# Fitting an antibody to an iron-sulfur cluster assembly accessory protein

How does an antibody grip a surface where opposite charges sit beside oily side chains? Burying a charge costs it its water, while covering a nonpolar patch takes a matching shape. That was the problem on our target, an iron-sulfur cluster assembly accessory protein from Chromatiales.

The target sequence, possibly one domain of the protein: MITLTPAAAAKIREAAQEAGVDEPRIRVAAQRALDGEFQYAFGFDDLGVQEHDFRFQSEGVEIVVSRDSMPLLDGATLDFVEIEPGDFRFIFLNPNDPSYVPPAEGGQGT

The starting antibody variable domains: VH: EVKLHQSGAELVNPGASVKISCKAPGYTSKYYFIEWVKQRPGHGLEWIGEILLLDGSANYNEKFKDKATFTADTSSNTAYMQLSSLTSDDSAVYYCAKDPPDYWGQGTTVTVSS VL: DIELTQSPSSMYASLGERVTITCKASQDIRRQLNWFQQKPGKSPKTLIYHAKFLEDGVPSRFSGSGSGQDYSLIISSLEFEDMGIYYCLQSFKTPFTFGGGTKLELK

Modelled complex:
Amino acid sequence: MITLTPAAAAKIREAAQEAGVDEPRIRVAAQRALDGEFQYAFGFDDLGVQEHDFRFQSEGVEIVVSRDSMPLLDGATLDFVEIEPGDFRFIFLNPNDPSYVPPAEGGQGT
Amino acid sequence: EVKLHQSGAELVNPGASVKISCKAPGYTSKYYFIEWVKQRPGHGLEWIGEILLLDGSANYNEKFKDKATFTADTSSNTAYMQLSSLTSDDSAVYYCAKDPPDYWGQGTTVTVSS
Amino acid sequence: DIELTQSPSSMYASLGERVTITCKASQDIRRQLNWFQQKPGKSPKTLIYHAKFLEDGVPSRFSGSGSGQDYSLIISSLEFEDMGIYYCLQSFKTPFTFGGGTKLELK
């Protein structure tokens, strides 16, 4: 399952109105780069729901995830946060992503 | 190999049924499919169908829908394929694979005696 | 059903040579194309998923490219262990379908 925070959902609905999209559906994707790092993308779904896509509802927004992305995104939350004064960004809170998990504690120093 | 483990080879009579198991490791997500693939010399590779580990929902290749039946035990991460009404044409190596296939099982040889 | 046509069906190549294997789909498959290798008597090993991404543990000499209907698997410098049969597989639309295979042999 993948979810949106209320802040992320509000921003998505705002962007949908500006783009003239009546019922926002976002497509969220994740993949591993060659170095194993997670790469994320999302946007309004221009493709339409594909065979065997996973579909979720969160905070009044429909989320579509491909079957290939879903194992990487299960349990993730998309948030919209101020990272610096006046600088707002979408971030993925994803327990599957090693880069998101805080650095290993010193007890792993072997 | 610790990725996907299939049940052992089967030698069976025509008209019988067999059930092949495919045990996956405990992935953090159940949102994945197990694909079933048939391989025969001279016939290439054929997709039989797939089953979603999460809820046991299945998609069959129409060619095999009267031959194969999929089930899953989500708690043990195990998928099953039953092949019914076996004929010599069902003699093959059967593979399971995770979708997208990043892991393949070792294969299960089914031999239907003539 | 989506038909995949692999070329060549077989080939010989020398160690260190750059090898290209192609797979053409009968319709746009939106990069939902996988490449795998099978050695005699062994199970398949996935090399590339989504047209261009290497599976864990696959040597960097393997790469994939393509979009739409036309896809390629590239081995930048052939090594002895690369001998075997290579297949493409589309996972865009059921029934999923395989290419006919490319047998790669060393000179």

Numbering runs sequentially along each chain. Every structure, and every rise, fall or standstill in affinity, was computed rather than measured.

At the start, heavy-chain Glu35, Glu50 and Asp99 formed salt bridges with target Arg67. Heavy-chain Tyr31 lay against target Phe54, Phe56, Met70 and Asp74. Each step modified the current lead, initially this design.

## Heavy-chain Pro100→Asn

We begin in the third heavy-chain loop, where Pro100 rested against target Asp68. With asparagine there, predicted affinity decreased. The variant could not be placed reliably, but proline's ring may have helped hold the loop in shape.

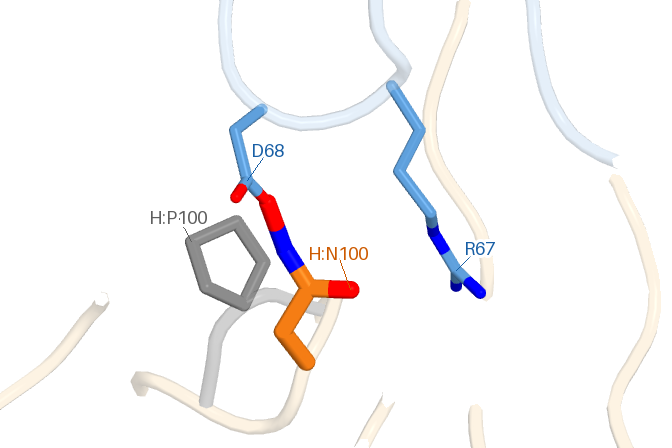
Heavy-chain Pro100→Asn near target Arg67 and Asp68, with the old side chain gray, the new one orange and target residues blue. Throughout, dashed lines are the polar contacts of just the one model drawn; the text counts only contacts that most of the models share.

## Heavy-chain Glu50→Tyr

This mutation replaced a salt-bridge partner of target Arg67 with a neutral ring. Predicted affinity decreased sharply, and no dependable binding geometry emerged. Lost charge, added bulk or both could have been responsible.

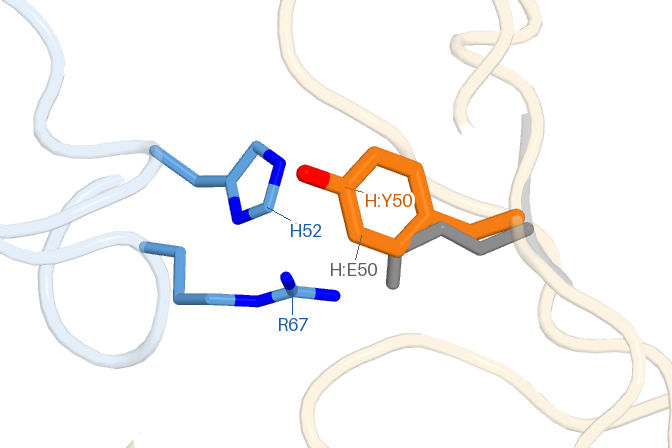
Heavy-chain Glu50→Tyr, overlaid on the earlier pose, with target His52 and Arg67.

## Heavy-chain Leu52→Ile + Ser57→Thr

In the second heavy-chain loop, Leu52 touched target Phe54, while Ser57 had no regular partner. The pair brought a large decrease in predicted affinity and left the new contacts uncertain. Both replacements branch next to the backbone and might have strained the loop, though neither was tested alone.

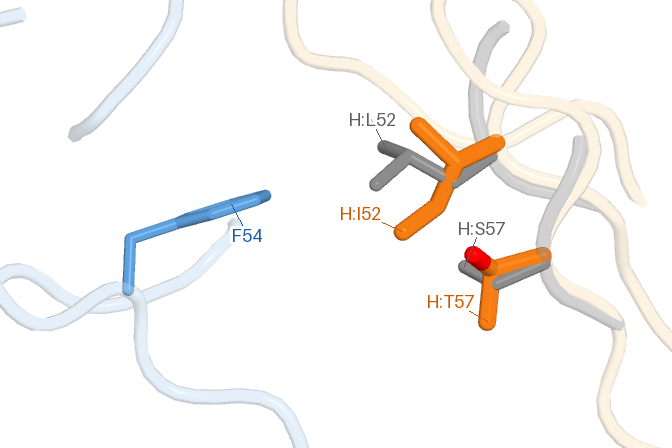
Heavy-chain Leu52→Ile + Ser57→Thr, overlaid on the earlier pose, with target Phe54.

## Heavy-chain Ser29→Leu

Ser29, in the first heavy-chain loop, hydrogen-bonded to target Asp74. Leucine decreased predicted affinity greatly, and the complex was poorly defined. A larger side chain without a hydroxyl was probably a poor neighbor for that carboxylate.

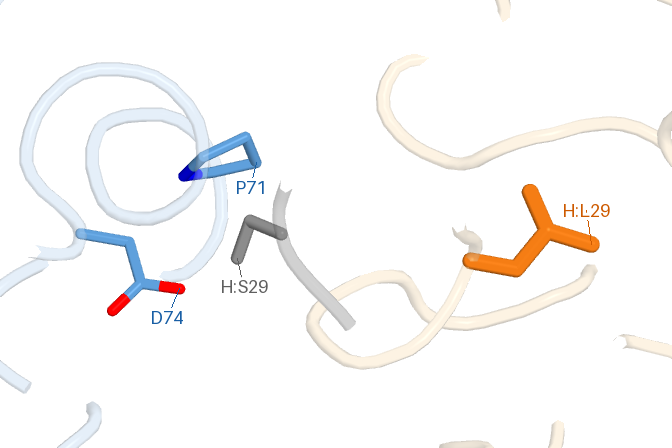
Heavy-chain Ser29→Leu, overlaid on the earlier pose, with target Pro71 and Asp74.

## Heavy-chain Leu52→Phe + Asn59→Leu

Here the old leucine lay against target Phe54, and the asparagine hydrogen-bonded to target His52. A steep decrease in predicted affinity followed. Without a trustworthy structure, we cannot tell whether crowding by the ring or loss of the polar amide mattered more.

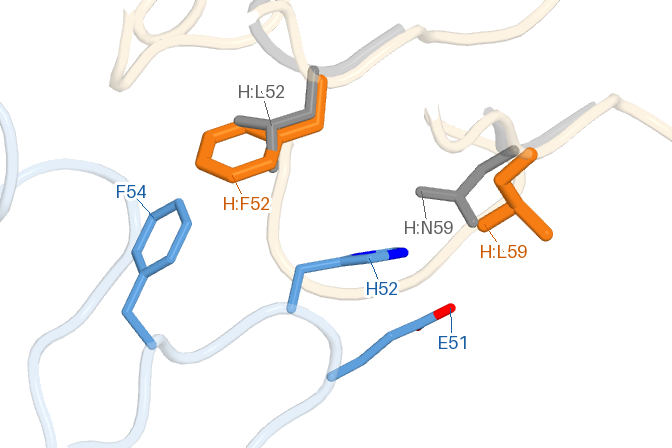
Heavy-chain Leu52→Phe + Asn59→Leu, overlaid on the earlier pose, with target Glu51, His52 and Phe54.

## Heavy-chain Glu50→His

The glutamate paired with target Arg67 now became histidine. Predicted affinity decreased by a wide margin, with no clear docking arrangement. Histidine can form hydrogen bonds, but that apparently could not replace a negative charge.

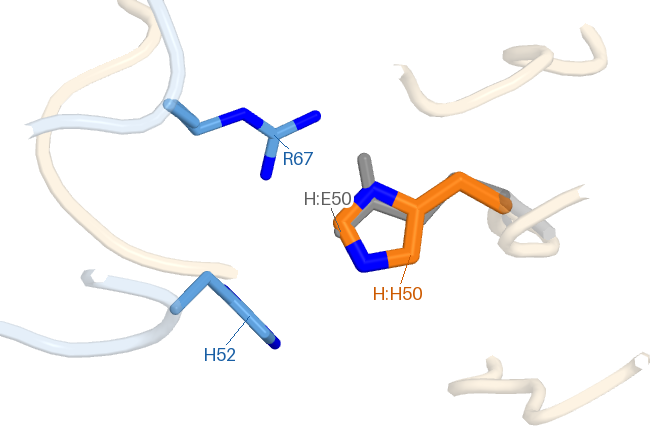
Heavy-chain Glu50→His, overlaid on the earlier pose, with target His52 and Arg67.

## Heavy-chain Glu50→Ser + light-chain Leu54→Phe

This step shortened the same partner of target Arg67 and changed a light-chain leucine that had no lasting target contact. The decrease in predicted affinity was large, and the placement unreliable. The second mutation clouds the comparison, but tyrosine, histidine and serine all removed the carboxylate, suggesting lost charge as the common cause.

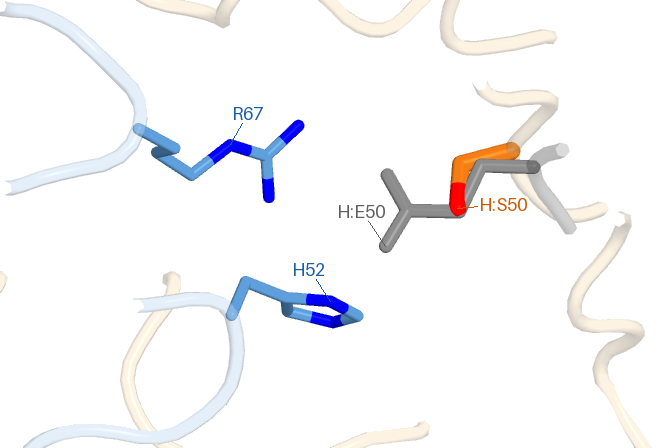
Heavy-chain Glu50→Ser with target His52 and Arg67.

## Heavy-chain Thr28→Pro + light-chain Phe53→Leu

In the starting design, still the current lead, heavy-chain Thr28 grazed target Asn96, and light-chain Phe53 brushed target Gln31 and Arg32. Predicted affinity increased with this pair, and both mutations were carried forward.

Neither new residue kept a consistent contact, so contacts do not explain the gain. Proline may have stiffened its loop, or leucine may have fitted the rim more easily.

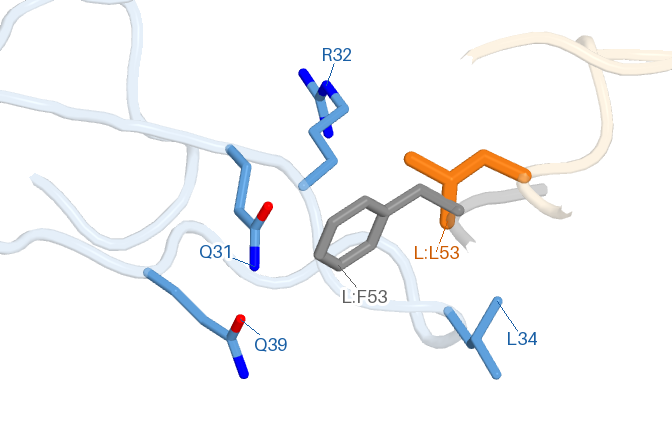
Light-chain Phe53→Leu with target Gln31, Arg32, Leu34 and Gln39.

## Light-chain Phe96→Trp

Phe96, in the third light-chain loop, only just reached target Arg67. Tryptophan increased predicted affinity and joined the current lead. Its contact with the arginine remained marginal, leaving the cause open. Perhaps the larger ring supported the surrounding loops.

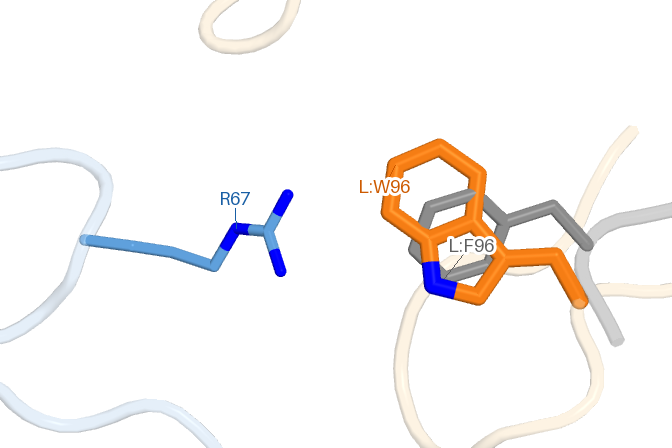
Light-chain Phe96→Trp with target Arg67.

## Heavy-chain Asn59→Tyr + light-chain Leu54→Trp

Heavy-chain Asn59 hydrogen-bonded to target His52, whereas light-chain Leu54 had no stable contact. Together the mutations gave an increase in predicted affinity, and this variant became the current lead.

The tyrosine lay against target His52, which now hydrogen-bonded to heavy-chain Glu50. Heavy-chain Tyr31 also reached target Met1. Giving the histidine an aromatic neighbor while keeping a polar partner plausibly helped. The new tryptophan made no persistent contact, though an indirect contribution cannot be excluded.

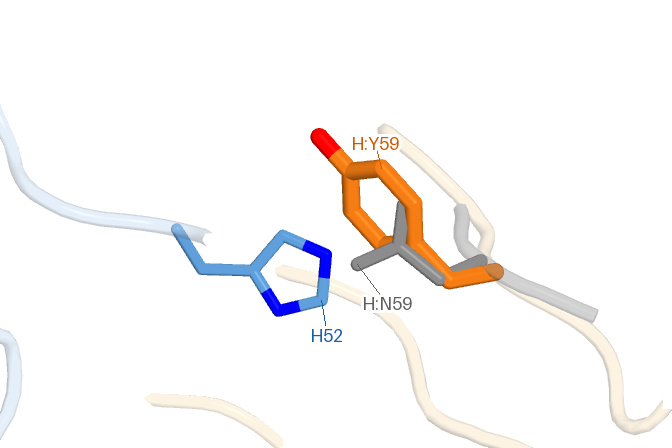
Heavy-chain Asn59→Tyr with target His52.

## Heavy-chain Ser29→Ile + light-chain Lys52→Tyr

By now heavy-chain Ser29 touched target Pro71 as well as bonding to Asp74, while light-chain Lys52 had no regular target partner. Predicted affinity decreased steeply, and the new contacts could not be established. The resemblance to the earlier leucine result suggests that trading the small hydroxyl for hydrocarbon was costly, although the light-chain mutation may have contributed.

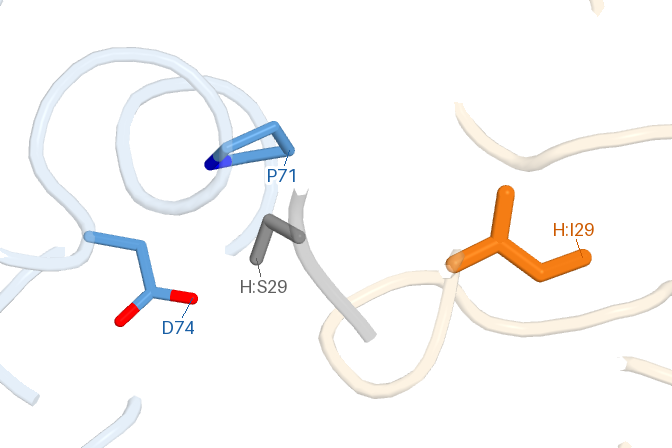
Heavy-chain Ser29→Ile, overlaid on the earlier pose, with target Pro71 and Asp74.

## Heavy-chain Ser29→Gly + Tyr31→Arg

The serine engaged target Pro71 and Asp74, and the tyrosine covered target Met1, Phe54, Phe56, Met70 and Asp74. Replacing both greatly decreased predicted affinity, with no convincing bound arrangement. Glycine removed a hydroxyl and arginine brought charge to a mostly oily patch, either of which could have hurt.

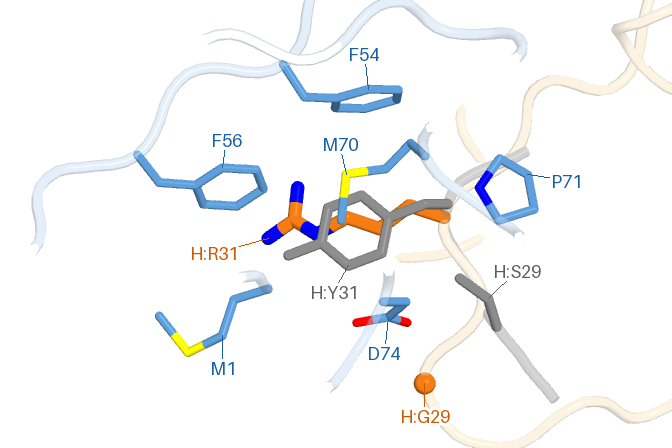
Heavy-chain Ser29→Gly + Tyr31→Arg, overlaid on the earlier pose, with target Met1, Phe54, Phe56, Met70, Pro71 and Asp74.

## Heavy-chain Tyr31→Trp

Next, the tyrosine on that patch became a larger aromatic. Predicted affinity decreased sharply. Tryptophan kept target Phe54, Phe56, Met70 and Asp74, even adding a hydrogen bond to Asp74, but lost Met1. Those differences hardly explain so large a fall. The site may favor tyrosine's shape, and an extra hydrogen bond was no guarantee of improvement.

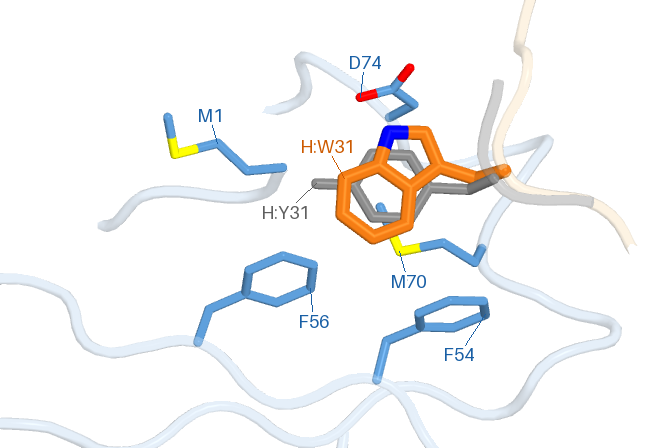
Heavy-chain Tyr31→Trp with target Met1, Phe54, Phe56, Met70 and Asp74.

## Heavy-chain Tyr59→Trp

The same exchange was made at the tyrosine resting on target His52. Predicted affinity was essentially unchanged, so the current lead kept tyrosine. Tryptophan touched and hydrogen-bonded to the histidine, while heavy-chain Tyr31 lost target Met1. Gain and loss may have cancelled.

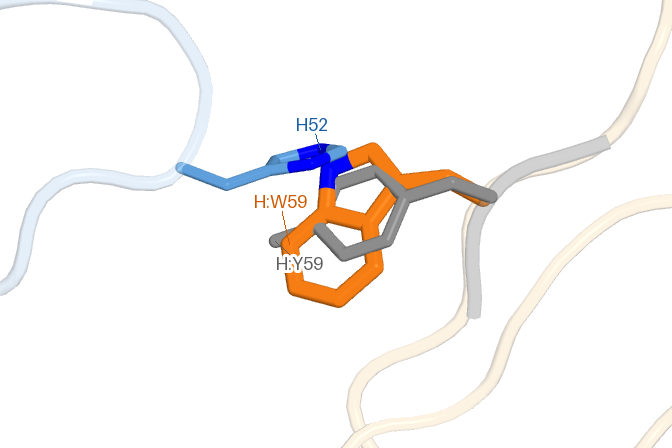
Heavy-chain Tyr59→Trp with target His52.

## Heavy-chain Pro100→Arg

In the current lead, this proline sat against target Asp68 and Pro71. Arginine produced a large decrease in predicted affinity. Despite the nearby acid, it found no steady partner. Heavy-chain Asp99 also lost its salt bridge to target Arg67, and heavy-chain Ser29 lost target Pro71. The long cation may have distorted the loop or competed for the neighboring aspartate.

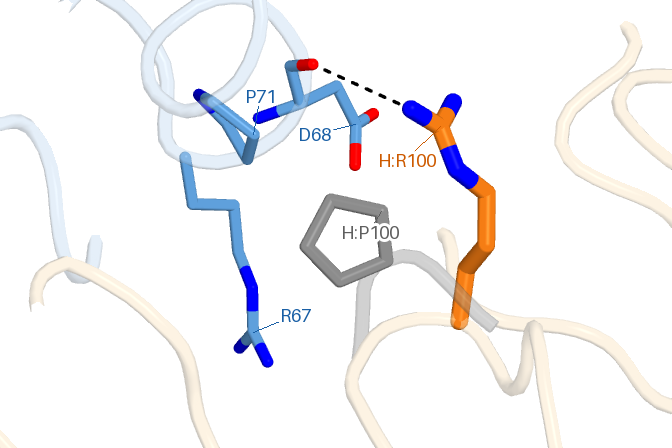
Heavy-chain Pro100→Arg with target Arg67, Asp68 and Pro71.

## Heavy-chain Tyr31→Leu + Pro100→Lys

This pair changed the tyrosine on the target's nonpolar patch and the proline beside target Asp68 and Pro71. Predicted affinity decreased greatly, and the complex could not be modelled with confidence. Losing the aromatic ring, the loop's rigidity or both would fit the earlier results.

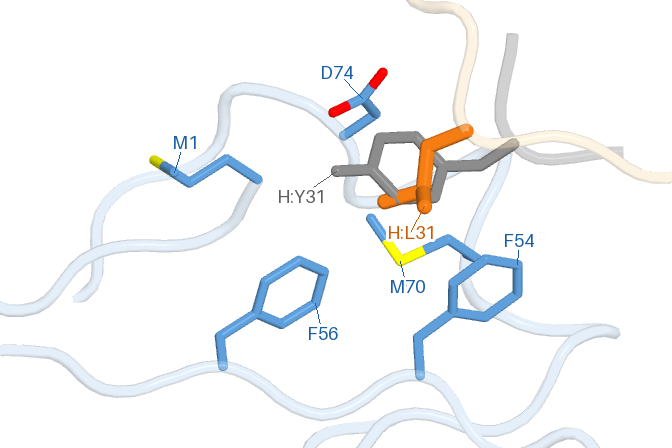
Heavy-chain Tyr31→Leu with target Met1, Phe54, Phe56, Met70 and Asp74.

## What this target wants

The best design overall carried heavy-chain Thr28→Pro + Asn59→Tyr and light-chain Phe53→Leu + Leu54→Trp + Phe96→Trp. Its predicted affinity was far above the starting design's, though its interface was modelled with only moderate confidence.

Its sequence: VH: EVKLHQSGAELVNPGASVKISCKAPGYPSKYYFIEWVKQRPGHGLEWIGEILLLDGSAYYNEKFKDKATFTADTSSNTAYMQLSSLTSDDSAVYYCAKDPPDYWGQGTTVTVSS VL: DIELTQSPSSMYASLGERVTITCKASQDIRRQLNWFQQKPGKSPKTLIYHAKLWEDGVPSRFSGSGSGQDYSLIISSLEFEDMGIYYCLQSFKTPWTFGGGTKLELK

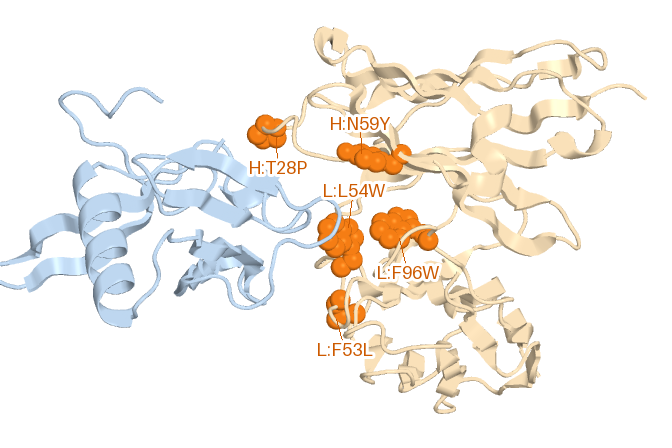
The whole final complex, with the target pale blue, the binder pale orange and side chains that differ from the start as orange spheres.

The predictions favored keeping the central contacts and adjusting their surroundings. Target Arg67 was met by acids at heavy-chain 35, 50 and 99, of which only Glu50 was varied. The nonpolar patch was best served by heavy-chain Tyr31, with heavy-chain Phe33 and Leu52 also covering target Phe54. Light-chain Thr94, never varied, hydrogen-bonded to target Glu51.

They also favored a small hydroxyl at heavy-chain 29 for target Asp74, proline at heavy-chain 100, and tryptophan over phenylalanine at light-chain 96. Beside target His52, heavy-chain 59 accepted tyrosine or tryptophan about equally. On the heavy chain, the changes to avoid were neutralizing Glu50, putting hydrocarbon bulk at Ser29, replacing Tyr31 even with tryptophan, and trading Pro100 for a positive charge simply because an acid lay nearby.